The surface our binder covers is made of a helix and a neighboring strand. The helix offers Val22, Glu23, Leu26, Lys27, Glu30 and Lys31: some grease, with charge around it. The strand runs from Ser34 to Asn40, with Phe36 and Val38 as its greasy residues and backbone available for pairing. These belong to the target, an Nmd3 N-terminal domain-containing protein from Archaeoglobus, perhaps shown as a single domain.

Target sequence: MKANSVKHPAIIQLRGEVGDRVEEVLKIVEKTCSDFEVENDDGVNIYVSDVNEARKVISKIKRVARVSVKMSTKYAGLRRGRVRTLFVYCVRFGYDN

The binder is a nanobody, numbered straight along its chain. Every structure and every verdict you hear today is computed; nobody has measured binding.

Starting binder: QVQLVESGGGLVQAGGSLRLSCAASGRTLLLLVMGWFRQAPGKERESVAAIRLLLGTTHYADSVKGRFTISRDNSKNTVYLQMNSLKPEDTAVYYCAAKYSSNLTDFDNYDYWGQGTQVTVSS

This is the structural model for those sequences.
């Protein structure tokens, strides 16, 4: 069962030549984020409960790996006149040099 | 698909000790938390202890703090529950559980469960 997008407004997607770095990334996530869930759906998806924590994770990944990062947004519904936004960060490993 | 297999249950005198083991097999990549639950006859199942597999952070129910210790061996995909100073009220079926969520105190979202192992503490 996928995480509820309202609970987890940020998704970090690990793509490309991730290899053995999944554990290293998950350690970064665990040190940085108060609450997250993971799934493997043609690549690792990490559902994070705080967008600012997700951005910190991405900064830490960039310090230890060469990645490209693409951010997109998705509307996750409307509540009391406010748009709820899902932030998707696709982190692609493997095109070094 | 993850399979969880508990072992180490049995009969012990009050004040004694037992060590439970839970081995995970199958698609264990990305499991984040494993924990122990227990259920006594006529009672609801309750959380006993949980551990984050990557960094080792733990949580314990108040009734077992100081007596029980959860630990992990990631090379074997196994968690342990060391139970010391056992009391008759610790008598229950103990269940291992695992999940893809990092939260130690959300007890309703475990994805996989073992079959349980009986622990009986006689006075």
């Amino acid at each position: 069962m996928k995480a509820n997008s309202v609970k987890h407004p940020a998704i970090i997607q690990l793509r490309g030549e991730v290899g053995d770095r999944v554990e290293e990334v998950l350690k970064i996530v665990e040190k940085t984020c108060s609450d997250f869930e993971v799934e493997n759906d043609d690549g690792v998806n990490i559902y994070v409960s705080d967008v600012n924590e997700a951005r910190k994770v991405i900064s830490k990944i960039k310090r230890v790996a060469r990645v490209s990062v693409k951010m997109s947004t998705k509307y996750a519904g409307l509540r009391r006149g406010r748009v709820r936004t899902l932030f998707v960060y696709c982190v692609r490993f493997g095109y070094d040099n | 698909q993850v399979q969880l297999v508990e072992s180490g249950g049995g009969l012990v005198q009050a004040g004694g000790s037992l060590r439970l083991s839970c081995a995970a097999s199958g698609r264990t990549l990305l499991l984040l938390v494993m924990g122990w639950f227990r259920q006594a006859p006529g009672k609801e199942r309750e959380s006993v202890a949980a551990i984050r597999l990557l960094l080792g952070t733990t949580h314990y129910a108040d009734s077992v703090k100081g007596r029980f210790t959860i630990s992990r061996d990631n090379s074997k995909n196994t968690v342990y529950l060391q139970m010391n100073s056992l009391k008759p009220e610790d008598t229950a079926v103990y269940y291992c559980a695992a999940k893809y969520s990092s939260n130690l105190t959300d007890f309703d979202n475990y994805d996989y469960w073992g079959q349980g192992t009986q622990v009986t503490v006689s006075s």

In the starting model, the binder's first loop sets Leu30 on Val38, Glu39, Asn40 and Val44, and Leu32 on Phe36 and Val38. The second loop brings Arg52, Leu54 and Leu55 to the helix. In the third, Tyr100 and Ser102 pair backbone to backbone with Val38 and Phe36, while Ser101 rests on Glu37.

## Round 1: position 102

The edit is Ser102 to Phe, in the third loop. It is strongly disfavored by the calculation, and the running best stays put. Ser102 pairs with Phe36 through its backbone and adds a side-chain hydrogen bond to that residue's backbone. With Phe102 the model finds no placement it trusts. Perhaps the bulky ring, unable to hydrogen-bond, suits this polar spot poorly.

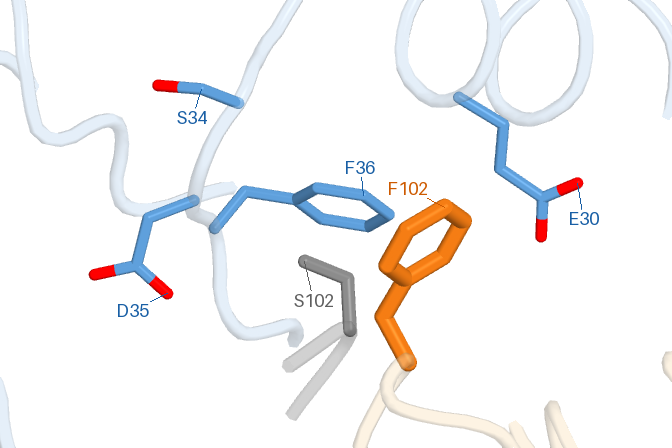
Ser102 to Phe, with the old side chain in gray, the new one in orange, and target residues including Ser34, Asp35 and Phe36 in blue. Here and below, any dashes link polar atoms that lie close in one sampled model; some don't hold up in repeat predictions, and the text doesn't count them.

## Round 2: position 55

Leu55 to Phe changes the second loop, over the helix. It is predicted to bind better, and becomes the running best. Leu55 touches Glu30 and Lys31 and has a backbone hydrogen bond to Glu30. Phe55 loses that bond but reaches Lys27 as well as Glu30 and Lys31. The broader side chain probably covers more of the helix.

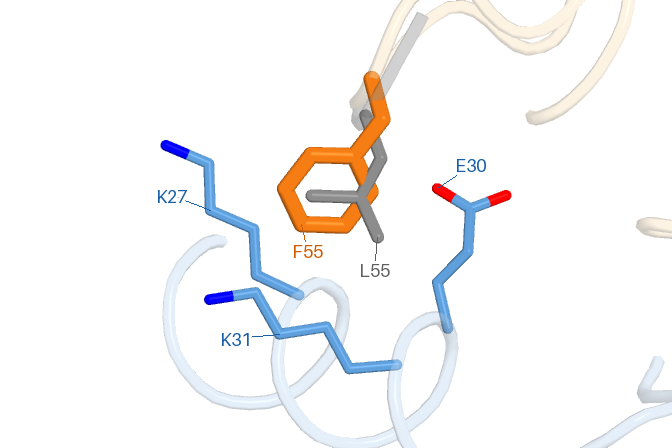
Leu55 to Phe, beside the target's Lys27, Glu30 and Lys31.

## Round 3: position 100

Next comes Tyr100 to Phe, which removes one hydroxyl from the third loop. The modelled interaction is about as strong as before, so the edit is not carried forward. Both residues pair with Val38 through the backbone and lie against it. The hydroxyl seems to matter little here.

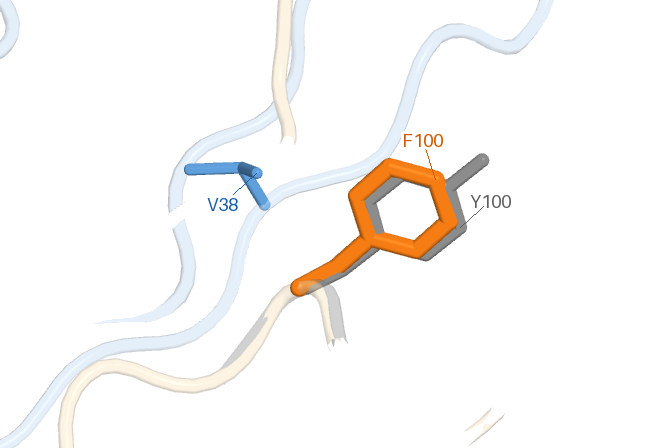
Tyr100 to Phe, next to the target's Val38.

## Round 4: positions 32, 54 and 100

Three edits arrive together: Leu32 to Glu, Leu54 to Ile and Tyr100 to Arg. The set is expected to hurt badly, and the running best is unchanged. Leu32 had covered Phe36 and Val38, Leu54 had covered Leu26 and Glu30, and Tyr100 had paired with Val38. No dependable placement replaces these contacts. A charge at 32, facing greasy residues, is a plausible culprit, but the edits are not separated.

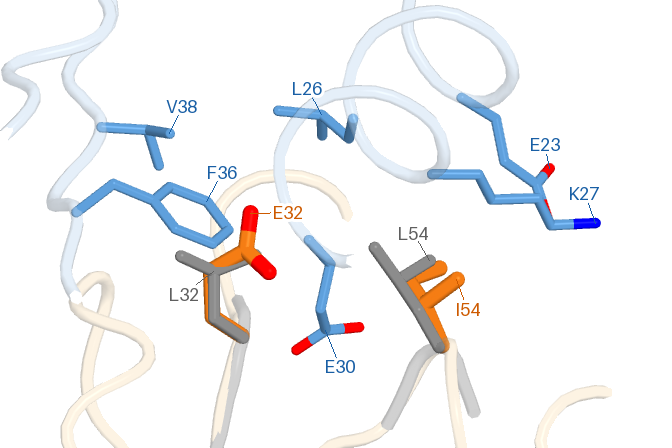
Leu32 to Glu and Leu54 to Ile, laid onto the earlier design's pose, near the target's Leu26, Glu30, Phe36 and Val38.

## Round 5: position 105

Thr105 to Ser trims one methyl group in the third loop. The calculation makes it much worse, and we keep the running best. Neither residue steadily touches the target. Elsewhere, the binder's Arg52 loses Glu30 and its Asp106 loses a salt bridge with the target's Lys7, while Leu29 gains Val22. Those shifts don't clearly account for so large a drop.

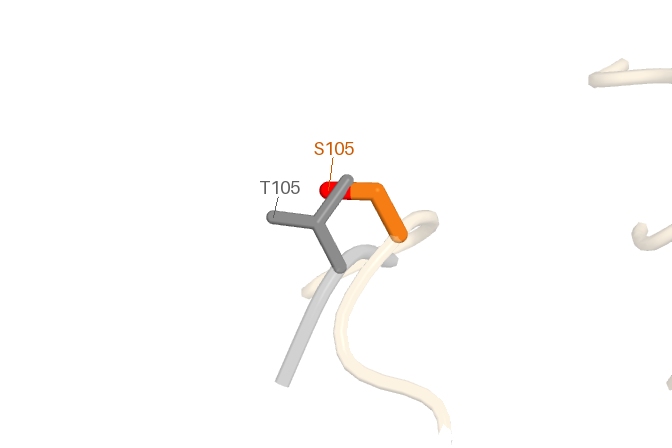
Thr105 to Ser, with no target residue close enough to be drawn.

## Round 6: positions 100, 102 and 105

This round combines Tyr100 to Phe, Ser102 to Asn and Thr105 to Ser. Together they are computed to be favorable, and all three enter the running best. Phe100 keeps the pairing with Val38, and Ser105 still has no steady contact. Asn102 keeps the backbone pairing with Phe36, while its side chain hydrogen-bonds to the backbone of Ser34 and Phe36 and also touches Asp35. The contacts of Ser101 with Glu37 and Asp106 with Lys7 disappear. Asn102's polar side chain may well be the helper, since the other two edits brought no gain alone, but it has not been tested by itself.

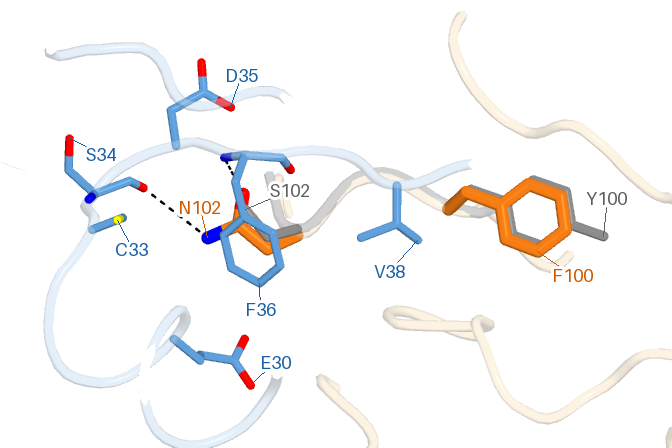
Tyr100 to Phe and Ser102 to Asn, near the target's Ser34, Asp35, Phe36 and Val38.

## Round 7: positions 52, 54 and 101

Now Arg52 becomes Asp, Leu54 becomes Phe and Ser101 becomes Asn. The modelled interaction gets much weaker, and the running best stands. Before the edits, Arg52 forms a salt bridge with Glu30, Leu54 covers Leu26, Lys27 and Glu30, and Ser101 only grazes Phe36 and Glu37. Afterward, the placement can't be trusted. Asp52 would set negative charge against Glu30, a likely problem, though the blame may be shared.

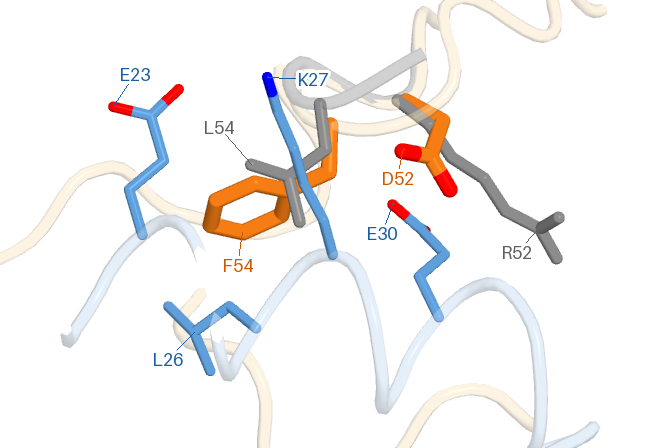
Arg52 to Asp and Leu54 to Phe, laid onto the earlier design's pose, by the target's Leu26, Lys27 and Glu30.

## Round 8: position 102

Asn102 to Phe is a single edit. By the calculation it is strongly unfavorable, so Asn102 stays. Asn102 had supplied side-chain hydrogen bonds to the backbone of Ser34 and Phe36, plus backbone pairing with Phe36. The model has no reliable pose for Phe102. As with the earlier Ser102 to Phe, a large side chain that can't hydrogen-bond appears ill suited here.

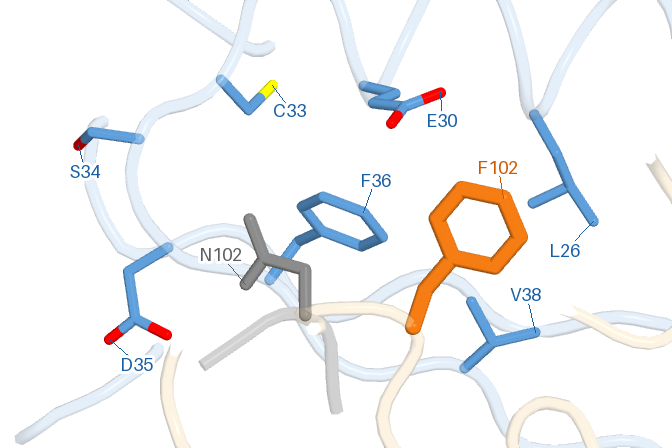
Asn102 to Phe, around the target's Ser34, Asp35 and Phe36.

## Round 9: positions 30, 32 and 109

Leu30 to Gly, Leu32 to His and Asn109 to Gly go in together. The combination is predicted to bind far worse, and none of it is kept. Leu30 had covered Val38, Glu39, Asn40 and Val44; Leu32 had covered Phe36 and Val38; Asn109 had no steady contact. The new pose is unreliable. Losing greasy surface in the first loop is a reasonable suspicion, not an isolated cause.

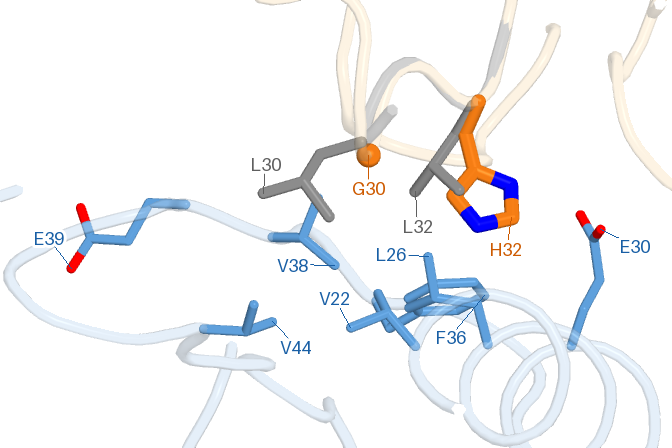
Leu30 to Gly and Leu32 to His, laid onto the earlier design's pose, near the target's Phe36, Val38, Glu39 and Val44.

## Round 10: positions 29, 100 and 105

The edits are Leu29 to Val, Phe100 to Arg and Ser105 to Thr. This trio is favored by the calculation and becomes the running best. Val29 still meets Val22, and Thr105, like Ser105, has no steady contact. Arg100 keeps the backbone pairing and packing at Val38, and its side chain adds a hydrogen bond to Val38's backbone. That polar reach may help, but the gain belongs to the trio.

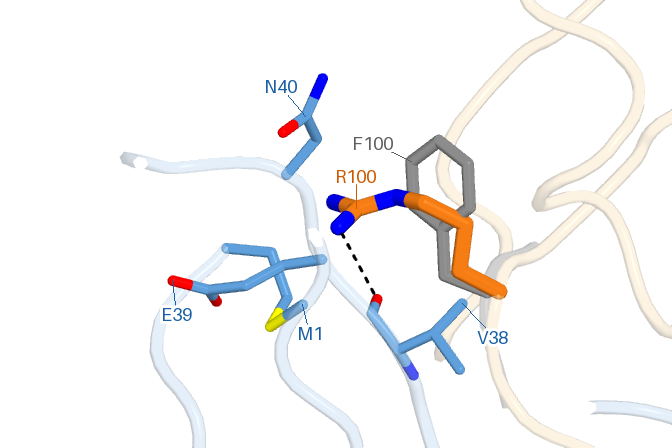
Phe100 to Arg, near the target's Val38, Glu39 and Asn40.

## Round 11: position 101

Ser101 to His enlarges a residue that merely brushes Phe36 and Glu37. The predicted binding hardly moves, and Ser101 stays. His101 hydrogen-bonds to Asp35 and packs against Asp35, Phe36 and Glu37. The contacts don't say why these additions bring no gain.

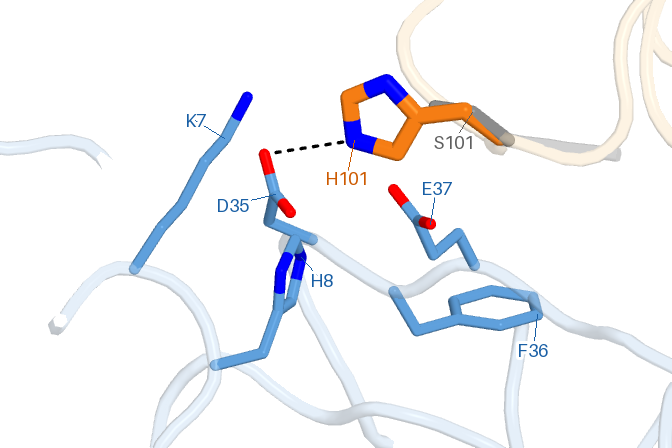
Ser101 to His, beside the target's Asp35, Phe36 and Glu37.

## Round 12: position 55

With Phe55 to Asp, the aromatic ring over the helix gives way to a charge. The edit is expected to hurt, and Phe55 remains. Its contacts with Lys27, Glu30 and Lys31 are replaced by negative charge close to Glu30, where repulsion is likely. Arg52 now packs against Glu30, but Leu54 loses Lys27.

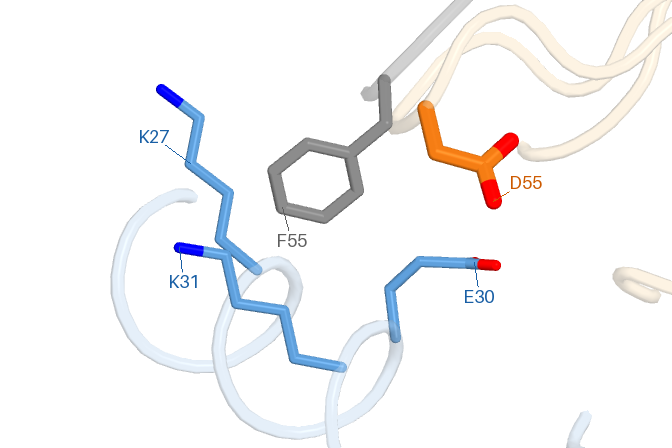
Phe55 to Asp, facing the target's Lys27, Glu30 and Lys31.

## Round 13: positions 29, 32 and 102

Val29 to Tyr, Leu32 to Phe and Asn102 to His are tried as a group. The group is computed to be highly unfavorable, leaving the running best alone. The old residues had met Val22, covered Phe36 and Val38, and hydrogen-bonded along Ser34 and Phe36, respectively. The new pose isn't dependable. Three larger side chains may crowd the interface, but which one matters is unknown.

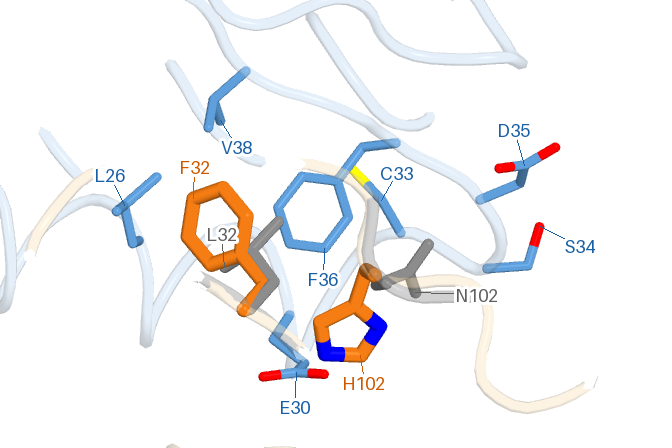
Leu32 to Phe and Asn102 to His, laid onto the earlier design's pose, near the target's Ser34, Asp35, Phe36 and Val38.

## Round 14: positions 30, 54 and 55

Here Leu30 becomes Ile, Leu54 becomes Thr and Phe55 becomes Met. The set is predicted to bind worse and is dropped. Ile30 retains Val38, Asn40 and Val44. Thr54, however, only skims Leu26, Lys27 and Glu30, and Met55 loses Lys27. Arg100 also loses its side-chain hydrogen bond to Val38's backbone. Thinner cover over the helix probably contributes.

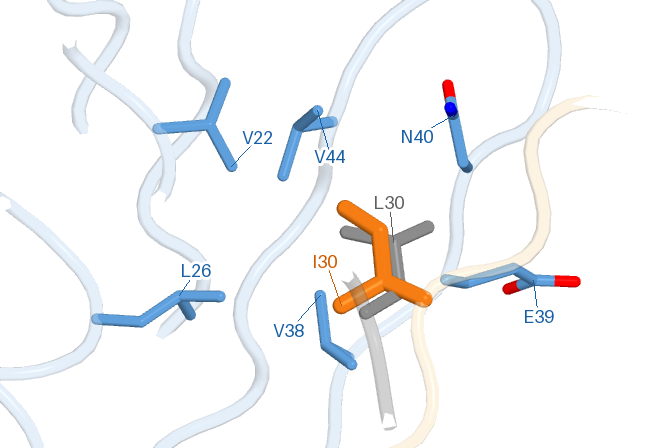
Leu30 to Ile, near the target's Val38, Asn40 and Val44.

## Round 15: positions 29, 55 and 102

Val29 to Leu, Phe55 to His and Asn102 to Ile form the next set. It is strongly disfavored, and the running best holds. Leu29 just grazes Val22, His55 keeps only Glu30, and Leu54 loses Glu30. Ile102 retains the backbone pairing and touches Glu30, Asp35 and Phe36, but has no side-chain hydrogen bonds. That lost polarity may be costly, though the edits remain entangled.

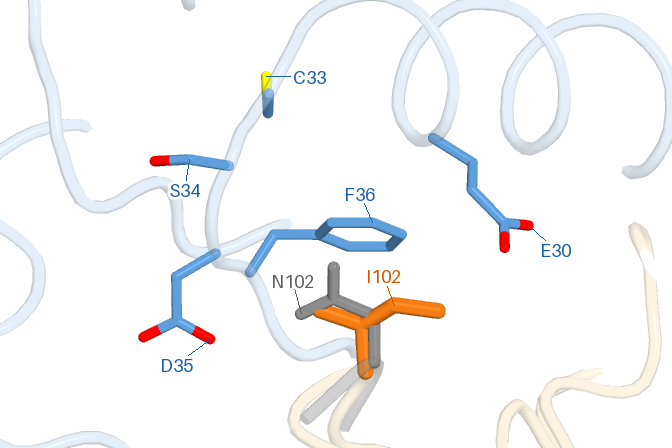
Asn102 to Ile, near the target's Glu30, Ser34, Asp35 and Phe36.

## Round 16: position 100

Arg100 to Tyr restores the starting residue at this position. The calculation sees practically no difference, so Arg100 stays in the running best. Tyr100 keeps the backbone pairing and packing at Val38 but loses Arg100's side-chain hydrogen bond; Leu30 also loses Val38. That extra bond seems to be worth little on its own.

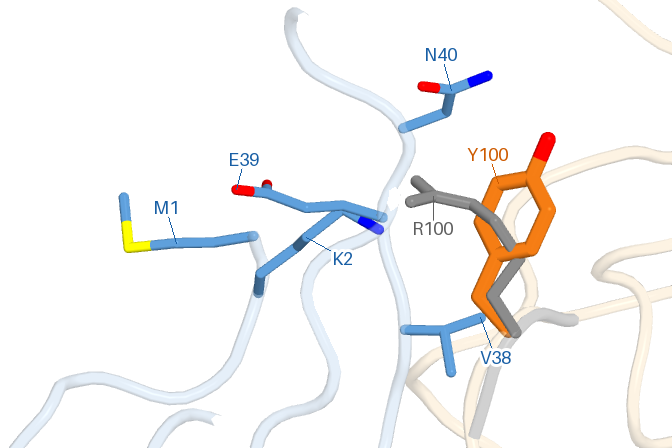
Arg100 to Tyr, near the target's Val38, Glu39 and Asn40.

## Round 17: positions 32, 55 and 100

The edits are Leu32 to Ile, Phe55 to Val and Arg100 to Asn. The modelled interaction gets weaker, and none is carried forward. Ile32 still covers Phe36 and Val38. Val55 reaches only Glu30, while Asn100 keeps just the backbone pairing with Val38. Ser101 gains Glu37. The smaller side chain at 55 may leave the helix less covered.

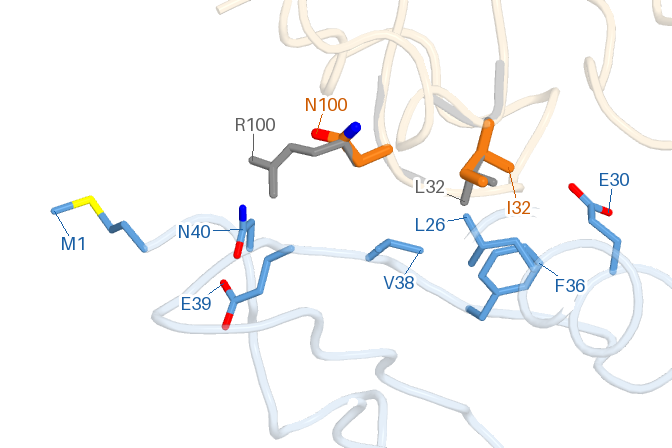
Leu32 to Ile and Arg100 to Asn, near the target's Phe36, Val38 and Glu39.

## Round 18: position 105

Thr105 to Ser returns as a lone edit on the newer background. It is predicted to bind worse, and Thr105 is kept. Neither side chain has a steady target contact, and no other contact changes. The interface offers no explanation.

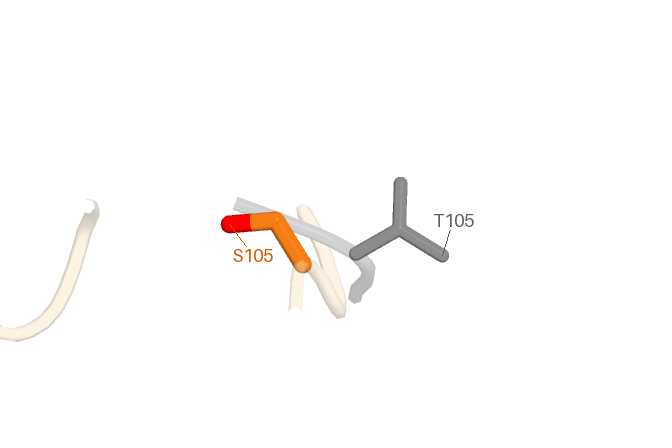
Thr105 to Ser, with no target residue near enough to be drawn.

## Round 19: positions 29, 101 and 102

Val29 to Lys, Ser101 to Tyr and Asn102 to Asp are made together. They are expected to hurt severely, and the running best is untouched. Val29 had met Val22, Ser101 had brushed Phe36 and Glu37, and Asn102 had hydrogen-bonded to the backbone of Ser34 and Phe36. No trustworthy pose remains. Asp102 would bring negative charge near Asp35, one possible difficulty among three edits.

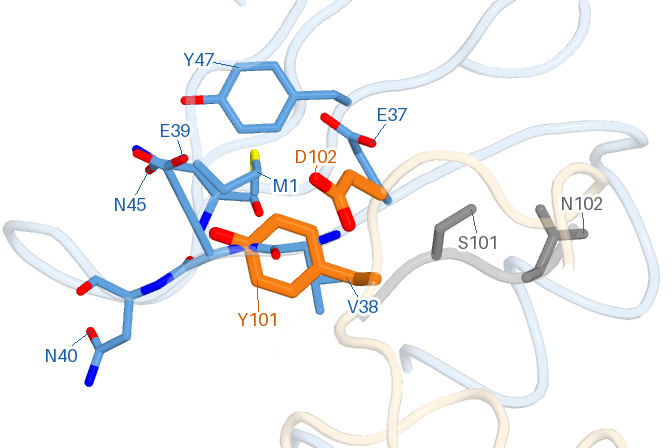
Ser101 to Tyr and Asn102 to Asp, laid onto the earlier design's pose, near the target's Glu37, Val38 and Glu39.

## Where the design ends up

The overall best is the design from Round 10, predicted to bind far better than the start. It carries Val29, Phe55, Arg100 and Asn102, with Thr105 as in the starting binder.

Final binder: QVQLVESGGGLVQAGGSLRLSCAASGRTVLLLVMGWFRQAPGKERESVAAIRLLFGTTHYADSVKGRFTISRDNSKNTVYLQMNSLKPEDTAVYYCAAKRSNNLTDFDNYDYWGQGTQVTVSS

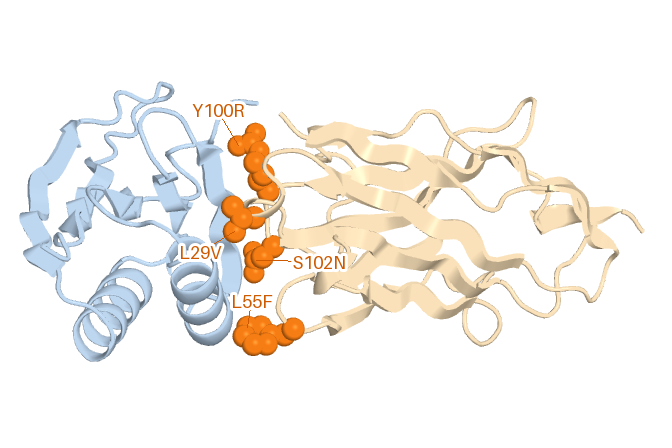
The whole final complex, with the target in pale blue, the binder in pale orange, and the side chains that differ from the start as orange spheres.

## What this target wants

The predictions favor a binder that covers the helix and pairs with the strand. At 55, they favor a broad aromatic: Phe beats Leu and Asp in single edits, while Met, His and Val appear only in losing sets. Leu54 beside it and Arg52, which can pair with Glu30, look worth keeping, though their replacements were never tested alone.

At 102, they favor a small polar side chain that hydrogen-bonds to the strand's backbone. Asn looks best, Phe fails alone on two backgrounds, and His, Ile and Asp fail in company. Position 100 is more forgiving: Tyr, Phe and Arg all keep the pairing with Val38, and swapping Tyr with either of the others changes little. Position 101 tolerates His without gain.

In the first loop, greasy side chains at 29, 30 and 32 suit Val22, Val38 and Phe36. Polar, charged or missing side chains there appear only in losing sets, so the warning is sensible but unproven. Keep Thr105 too: changing it to Ser alone is predicted to hurt on both backgrounds, for reasons the contacts don't reveal. Above all, avoid negative charge near Glu30, and don't assume that another contact means stronger predicted binding.